# Reading a Minibinder Interface on a Response Regulator

The binder covers a largely hydrophobic patch of helices, bordered by loops that carry charged side chains. This surface belongs to our target, a two-component system response regulator from the Terrabacteria group, possibly represented by a single domain.

Target sequence: MREAALRVTEPVPEQIEVLFVDDDAGQREMYRRRLERVGYAVRLADSADAAAQEVRARRPQVVVLDIAMPGRDGLSALHELLAIEPTLPVIINTAHSGFTDNFLAWAADAYIAKTAEIGPLLRAIEGAIVR

Starting minibinder, 82 residues: MSKEEKLARKLFRRKALMILAKINKAFYKVVNEAEEKARKEGEEAAKKVKEEVKEVEKPFFKFMLGLLDIFKKIDKILFGNN

Binder helix 1 runs from target P86 and D109, across L82, H79 and L75, to R72. Binder helix 2 lies against target F99, F103 and W106.

All structures and outcomes here are computed predictions, untested by experiment. Each mutant is built on the best design so far, called the reference, and compared with it.

## 1. E35R

Problem: What would you expect E35R to do to binding strength, if anything?

Solution: Weaken it, by prediction, so the starting design stays. In helix 1, E35 forms a salt bridge with target R72. Arginine finds no steady partner, and binder N24, Y28 and N32 also lose R72, plausibly through charge repulsion.

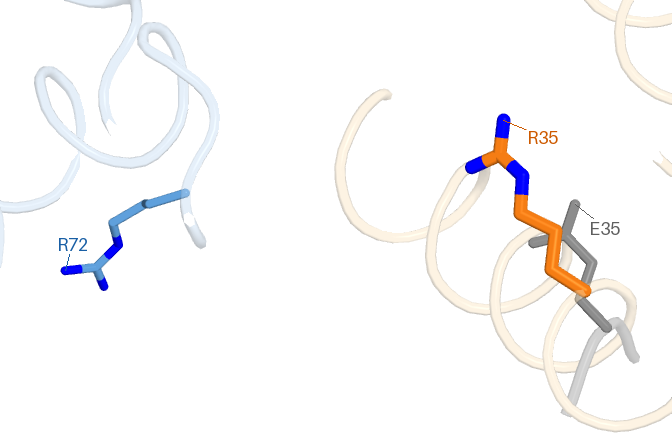
E35R beside target R72, with the old side chain gray, the new one orange and the target's residues blue. Here and below, any dashes link polar atoms that lie close in one sampled model; only those that persist from model to model count as bonds in the text.

## 2. K22E

Problem: Would K22E tighten or loosen the grip on the target?

Solution: Tighten it, in the model. The helix 1 lysine only grazes target H79, whereas glutamate hydrogen-bonds to it, probably because a carboxylate readily accepts a bond from histidine. Binder L65 also gains target F99. K22E joins the reference.

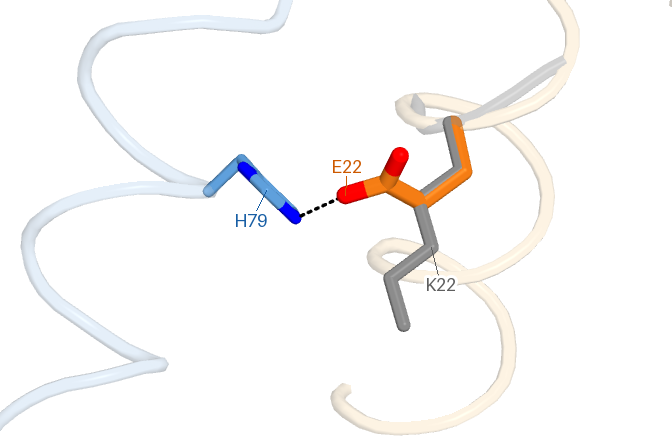
K22E beside target H79.

## 3. R14N

Problem: Is the R14N mutant a better binder than the reference?

Solution: No, it is predicted to be poorer. From helix 1, R14 touches target L82, hydrogen-bonds to the P86 and L88 backbones, and pairs with D109. Asparagine keeps L82 and P86 but seems too short for the rest. R14 stays.

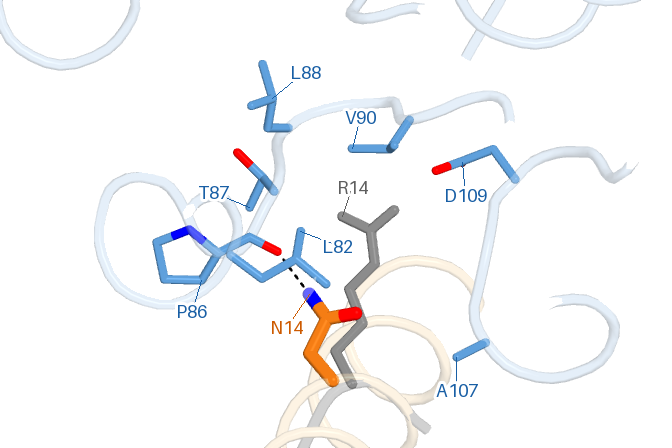
R14N with target L82, P86, L88 and D109.

## 4. M18E

Problem: Does M18E show enhanced affinity over the reference?

Solution: No, predicted affinity is greatly diminished, and we keep methionine. M18, in helix 1, rests against target H79, L82 and A83. The mutant cannot be placed reliably on the target, so its contacts are unknown, but burying a charge on this mostly nonpolar patch is probably costly.

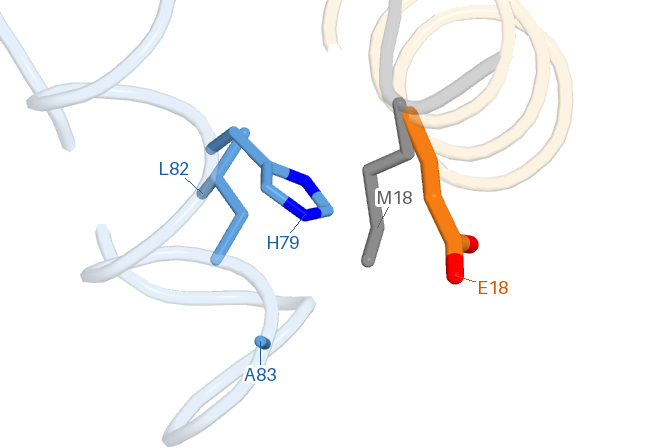
M18E with target H79, L82 and A83.

## 5. E22D

Problem: What, if anything, should E22D do to binding?

Solution: Probably nothing, as the predictions are about level. Aspartate is one carbon shorter but preserves the hydrogen bond to target H79, suggesting that either carboxylate serves. The reference retains E22.

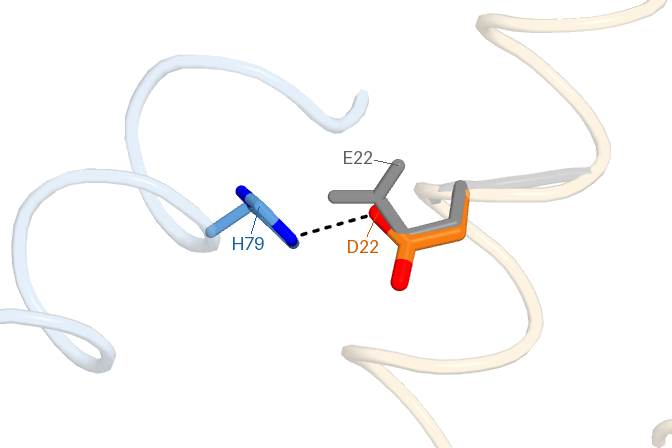
E22D beside target H79.

## 6. E57R

Problem: Would E57R make the grip tighter or looser?

Solution: Much looser, by prediction, so E57 stays. This helix 2 glutamate only brushes target R72, and arginine makes no lasting contact. Yet binder N24, Y28 and N32 all lose R72, suggesting that a nearby positive charge displaces it.

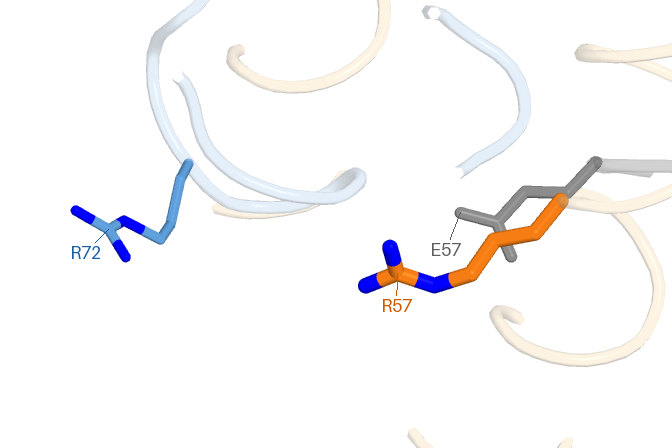
E57R beside target R72.

## 7. A21L

Problem: Does A21L make a better binder than the reference?

Solution: No, a poorer one in the model. In helix 1, A21 sits against target L75 and H79, and leucine adds L78 and F103. However, binder L11, N32 and L65 lose target P86, R72 and F103, respectively. The extra bulk may shift the whole binder, and we keep alanine.

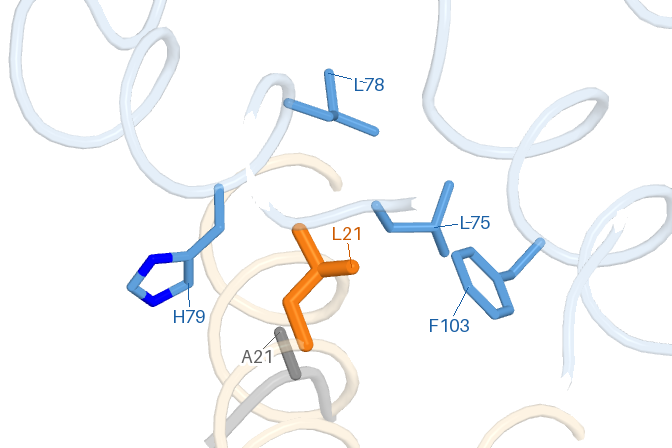
A21L with target L75, L78, H79 and F103.

## 8. E35Y

Problem: Is affinity enhanced in the E35Y mutant?

Solution: No, computed affinity falls sharply. Neutral tyrosine cannot replace the salt bridge to target R72 and finds no stable contact. Binder N24 and N32 lose their hydrogen bonds to R72 too, so E35, which stays, may help position that residue.

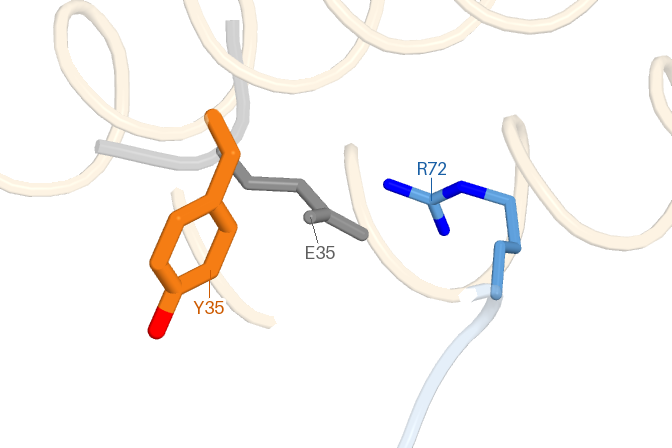
E35Y beside target R72.

## 9. L68E

Problem: How would you expect binding to respond to L68E?

Solution: It is predicted to weaken greatly, so L68 remains. This helix 2 leucine nestles against target N102, F103 and W106. Glutamate keeps F103 and hydrogen-bonds to target T100, but binder L65 and F71 lose their aromatic partners. One polar bond apparently cannot repay the lost hydrophobic packing.

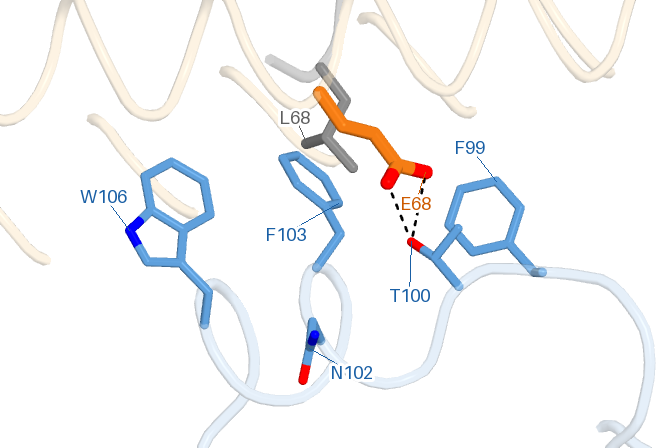
L68E with target F99, T100, N102, F103 and W106.

## 10. E35D

Problem: Would E35D tighten or loosen the hold?

Solution: Loosen it, according to the model. The charge is unchanged, but the salt bridge to target R72 disappears, while binder L17 and N24 pick up target L75. Glutamate's longer reach seems to matter, and E35 stays.

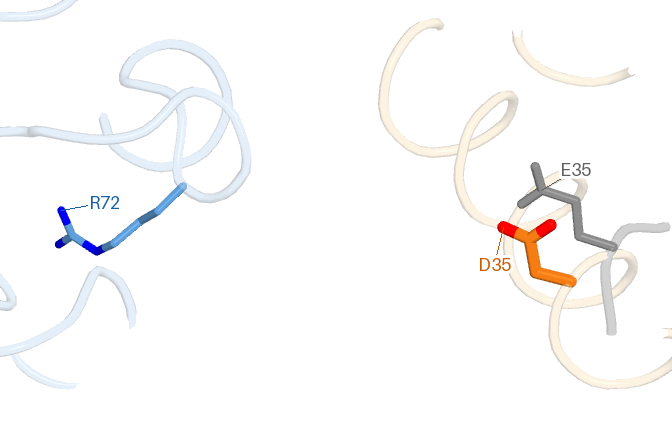
E35D beside target R72.

## 11. F61H

Problem: Is the F61H version a better binder than the reference?

Solution: Yes, it is predicted to be better. At this helix 2 position both rings lie against target F99, histidine being smaller and more polar. The contacts do not explain the gain. The reference now carries K22E and F61H.

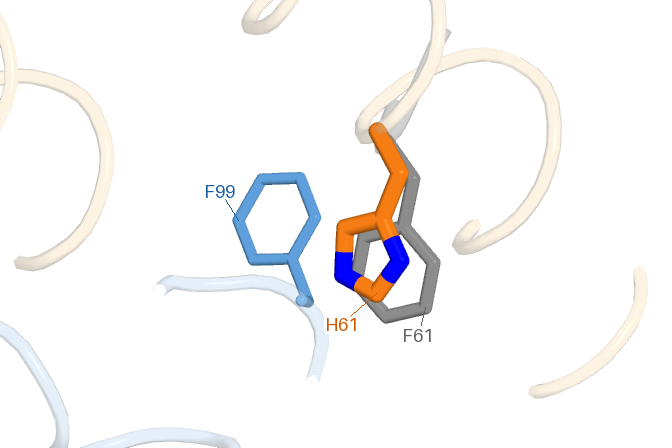
F61H beside target F99.

## 12. R14I

Problem: Does R14I raise affinity above that of the reference?

Solution: No, modelled affinity drops steeply. Isoleucine touches target L82 and P86, but its hydrocarbon side chain can make neither arginine's hydrogen bonds to the target backbone nor its salt bridge to D109. Those losses probably drive the result, and R14 stays.

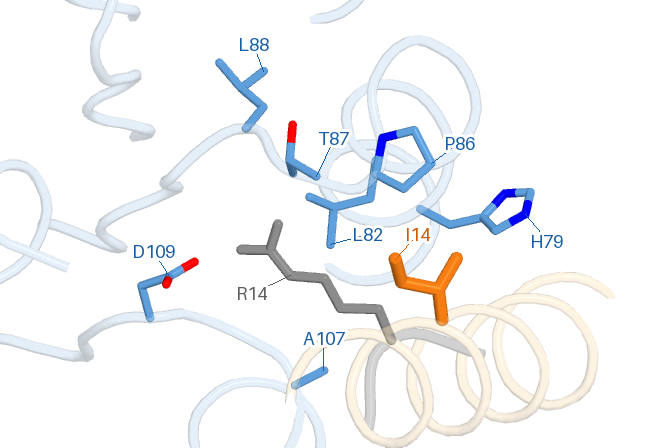
R14I with target L82, P86, L88 and D109.

## 13. E35D with H61 present

Problem: What do you expect from E35D now that the reference includes F61H?

Solution: Weaker predicted binding again, so we keep E35. This time aspartate retains the salt bridge to target R72, so a missing bridge cannot explain both results. The shorter side chain may offer poorer geometry, though the contacts do not establish that.

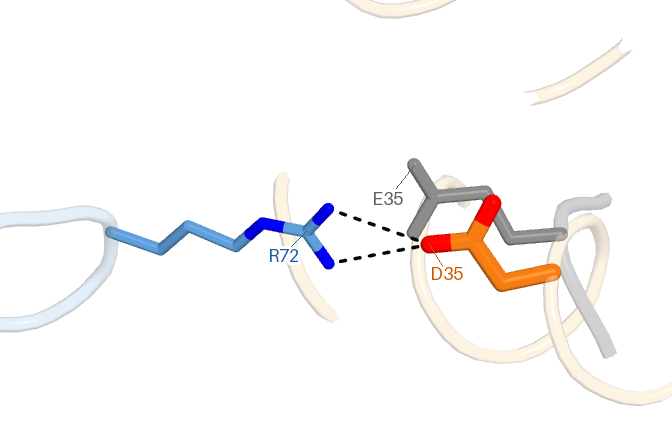
E35D beside target R72.

## 14. L7F

Problem: Would the grip tighten or loosen with L7F?

Solution: It is predicted to loosen considerably, and L7 stays. Early in helix 1, leucine scarcely reaches target T87. Phenylalanine presses against it, but binder K10 loses its hydrogen bond to the T87 backbone. The ring may be crowding this loop.

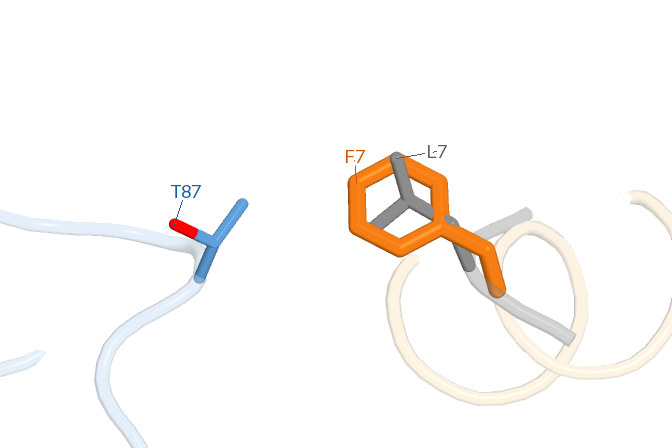
L7F beside target T87.

## 15. K72E

Problem: Does the K72E mutant bind better than the reference?

Solution: No, they are predicted to be on par. Lysine and glutamate both lean on target W106 from helix 2, presumably through their methylene groups, so charge seems unimportant here. Binder R14 gains a hydrogen bond to the target A107 backbone without evident benefit. We retain K72.

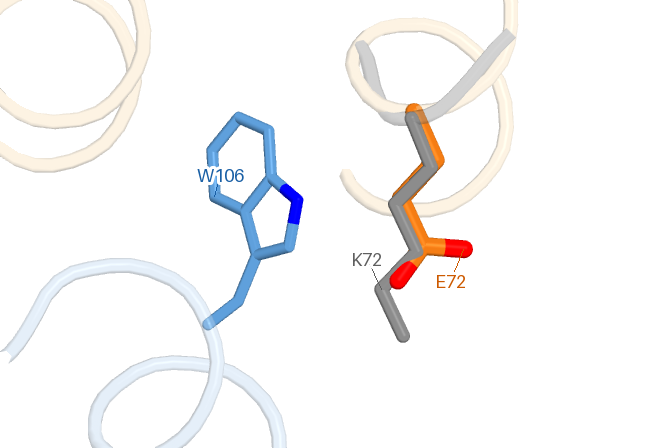
K72E beside target W106.

## 16. M64I

Problem: Does M64I enhance affinity?

Solution: No, predicted affinity is far lower, so M64 stays. Both side chains contact target F99 and F103 from helix 2, leaving the drop unexplained by contacts. Perhaps flexible methionine fits against these rings in a way that branched isoleucine cannot.

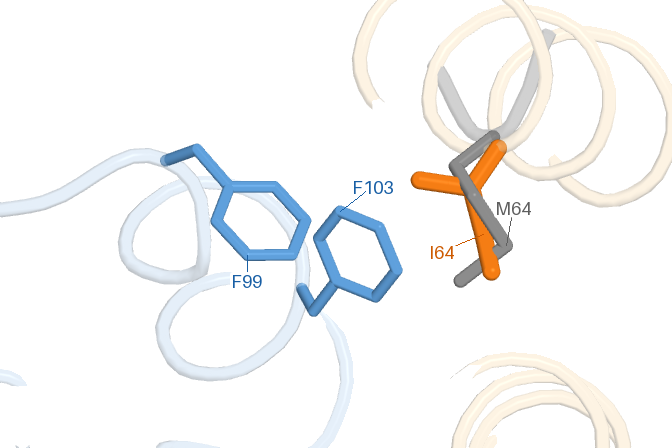
M64I with target F99 and F103.

## 17. R14K

Problem: What should R14K do to the strength of binding?

Solution: Reduce it, in the model. Lysine preserves the charge and the contact with target L82, yet loses the bonds to P86, L88 and D109. The site appears to need arginine's guanidinium group, which can engage several partners at once. R14 remains.

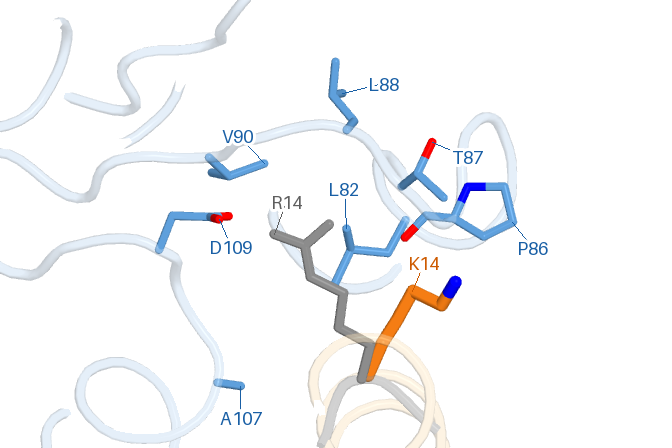
R14K with target L82, P86, L88 and D109.

## 18. R14Q

Problem: Would R14Q give a tighter or a looser hold?

Solution: A far looser one, by prediction. Glutamine can donate hydrogen bonds, but here it keeps only the packing against target L82. Losing both the loop bonds and the charge that complements target D109 is the likely cost. We keep arginine.

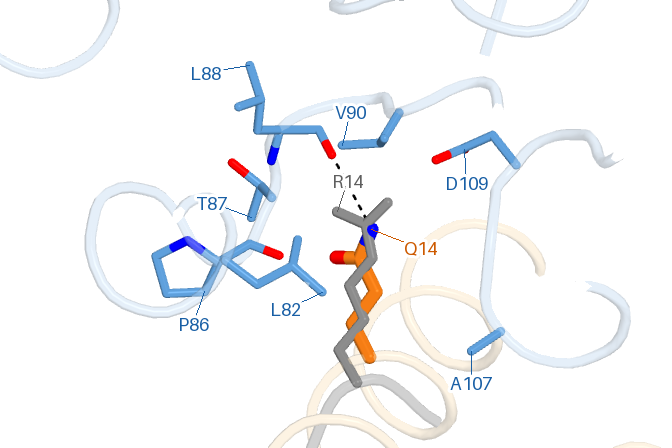
R14Q with target L82, P86, L88 and D109.

## 19. L17F

Problem: Is the L17F mutant a better binder than the reference?

Solution: Yes, it is predicted to be far better. From helix 1, leucine contacts target L78, F103 and A107. Phenylalanine keeps these and adds L75, H79, L82 and L104, apparently filling a hydrophobic pocket more completely. Binder R13 and R14 gain hydrogen bonds to target W106 and A107, respectively, although binder A16 and F71 lose W106. L17F is carried forward.

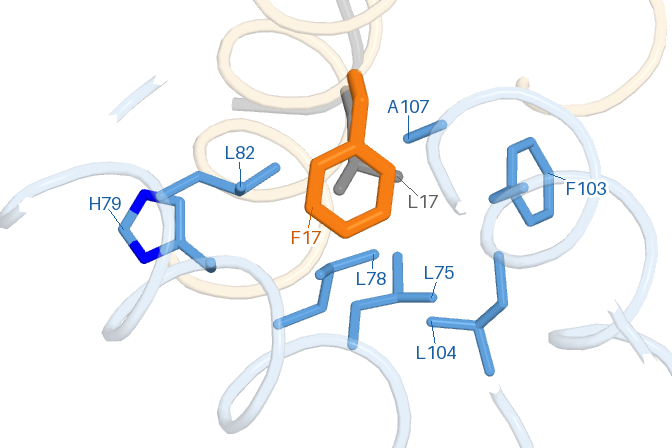
L17F with target L75, L78, H79, L82, F103, L104 and A107.

## What this target wants

The best design combines K22E, F61H and L17F, and is predicted to bind far better than the start, with a confidently modelled interface.

Final sequence: MSKEEKLARKLFRRKAFMILAEINKAFYKVVNEAEEKARKEGEEAAKKVKEEVKEVEKPFHKFMLGLLDIFKKIDKILFGNN

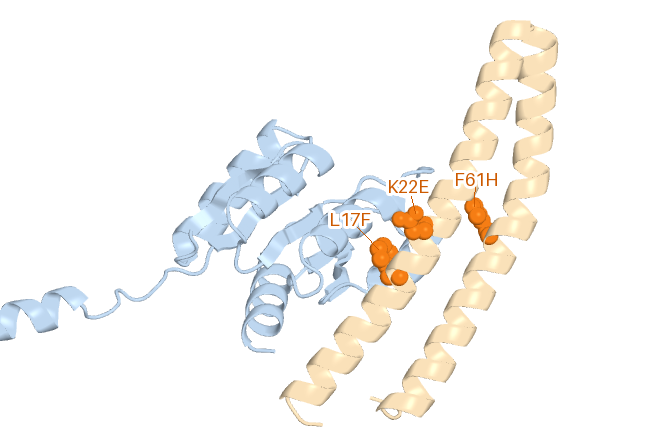
The final complex, with the target pale blue, the binder pale orange and the side chains changed by L17F, K22E and F61H as orange spheres.

The predictions favor a hydrophobic center with carefully matched shapes. On binder helix 1, that means an aromatic F17 in the pocket around target L78 and F103, a nonpolar M18 and a small A21. On helix 2, it means M64 and L68 against the target's aromatic rings, with histidine preferred to phenylalanine at 61.

Around that center, they favor specific polar partners: binder R14 for the target's loop backbone and D109, either acidic residue at binder position 22 for target H79, and binder E35 for target R72. Even replacements of the same charge fall short at 14 and 35.

They disfavor positive charge at binder positions 35 and 57, glutamate at 18 and 68, isoleucine at 64, and added bulk at 7 and 21. A larger side chain makes new contacts at 7, 17 and 21 alike, but improves predicted binding only at 17, where the target appears to have room for it.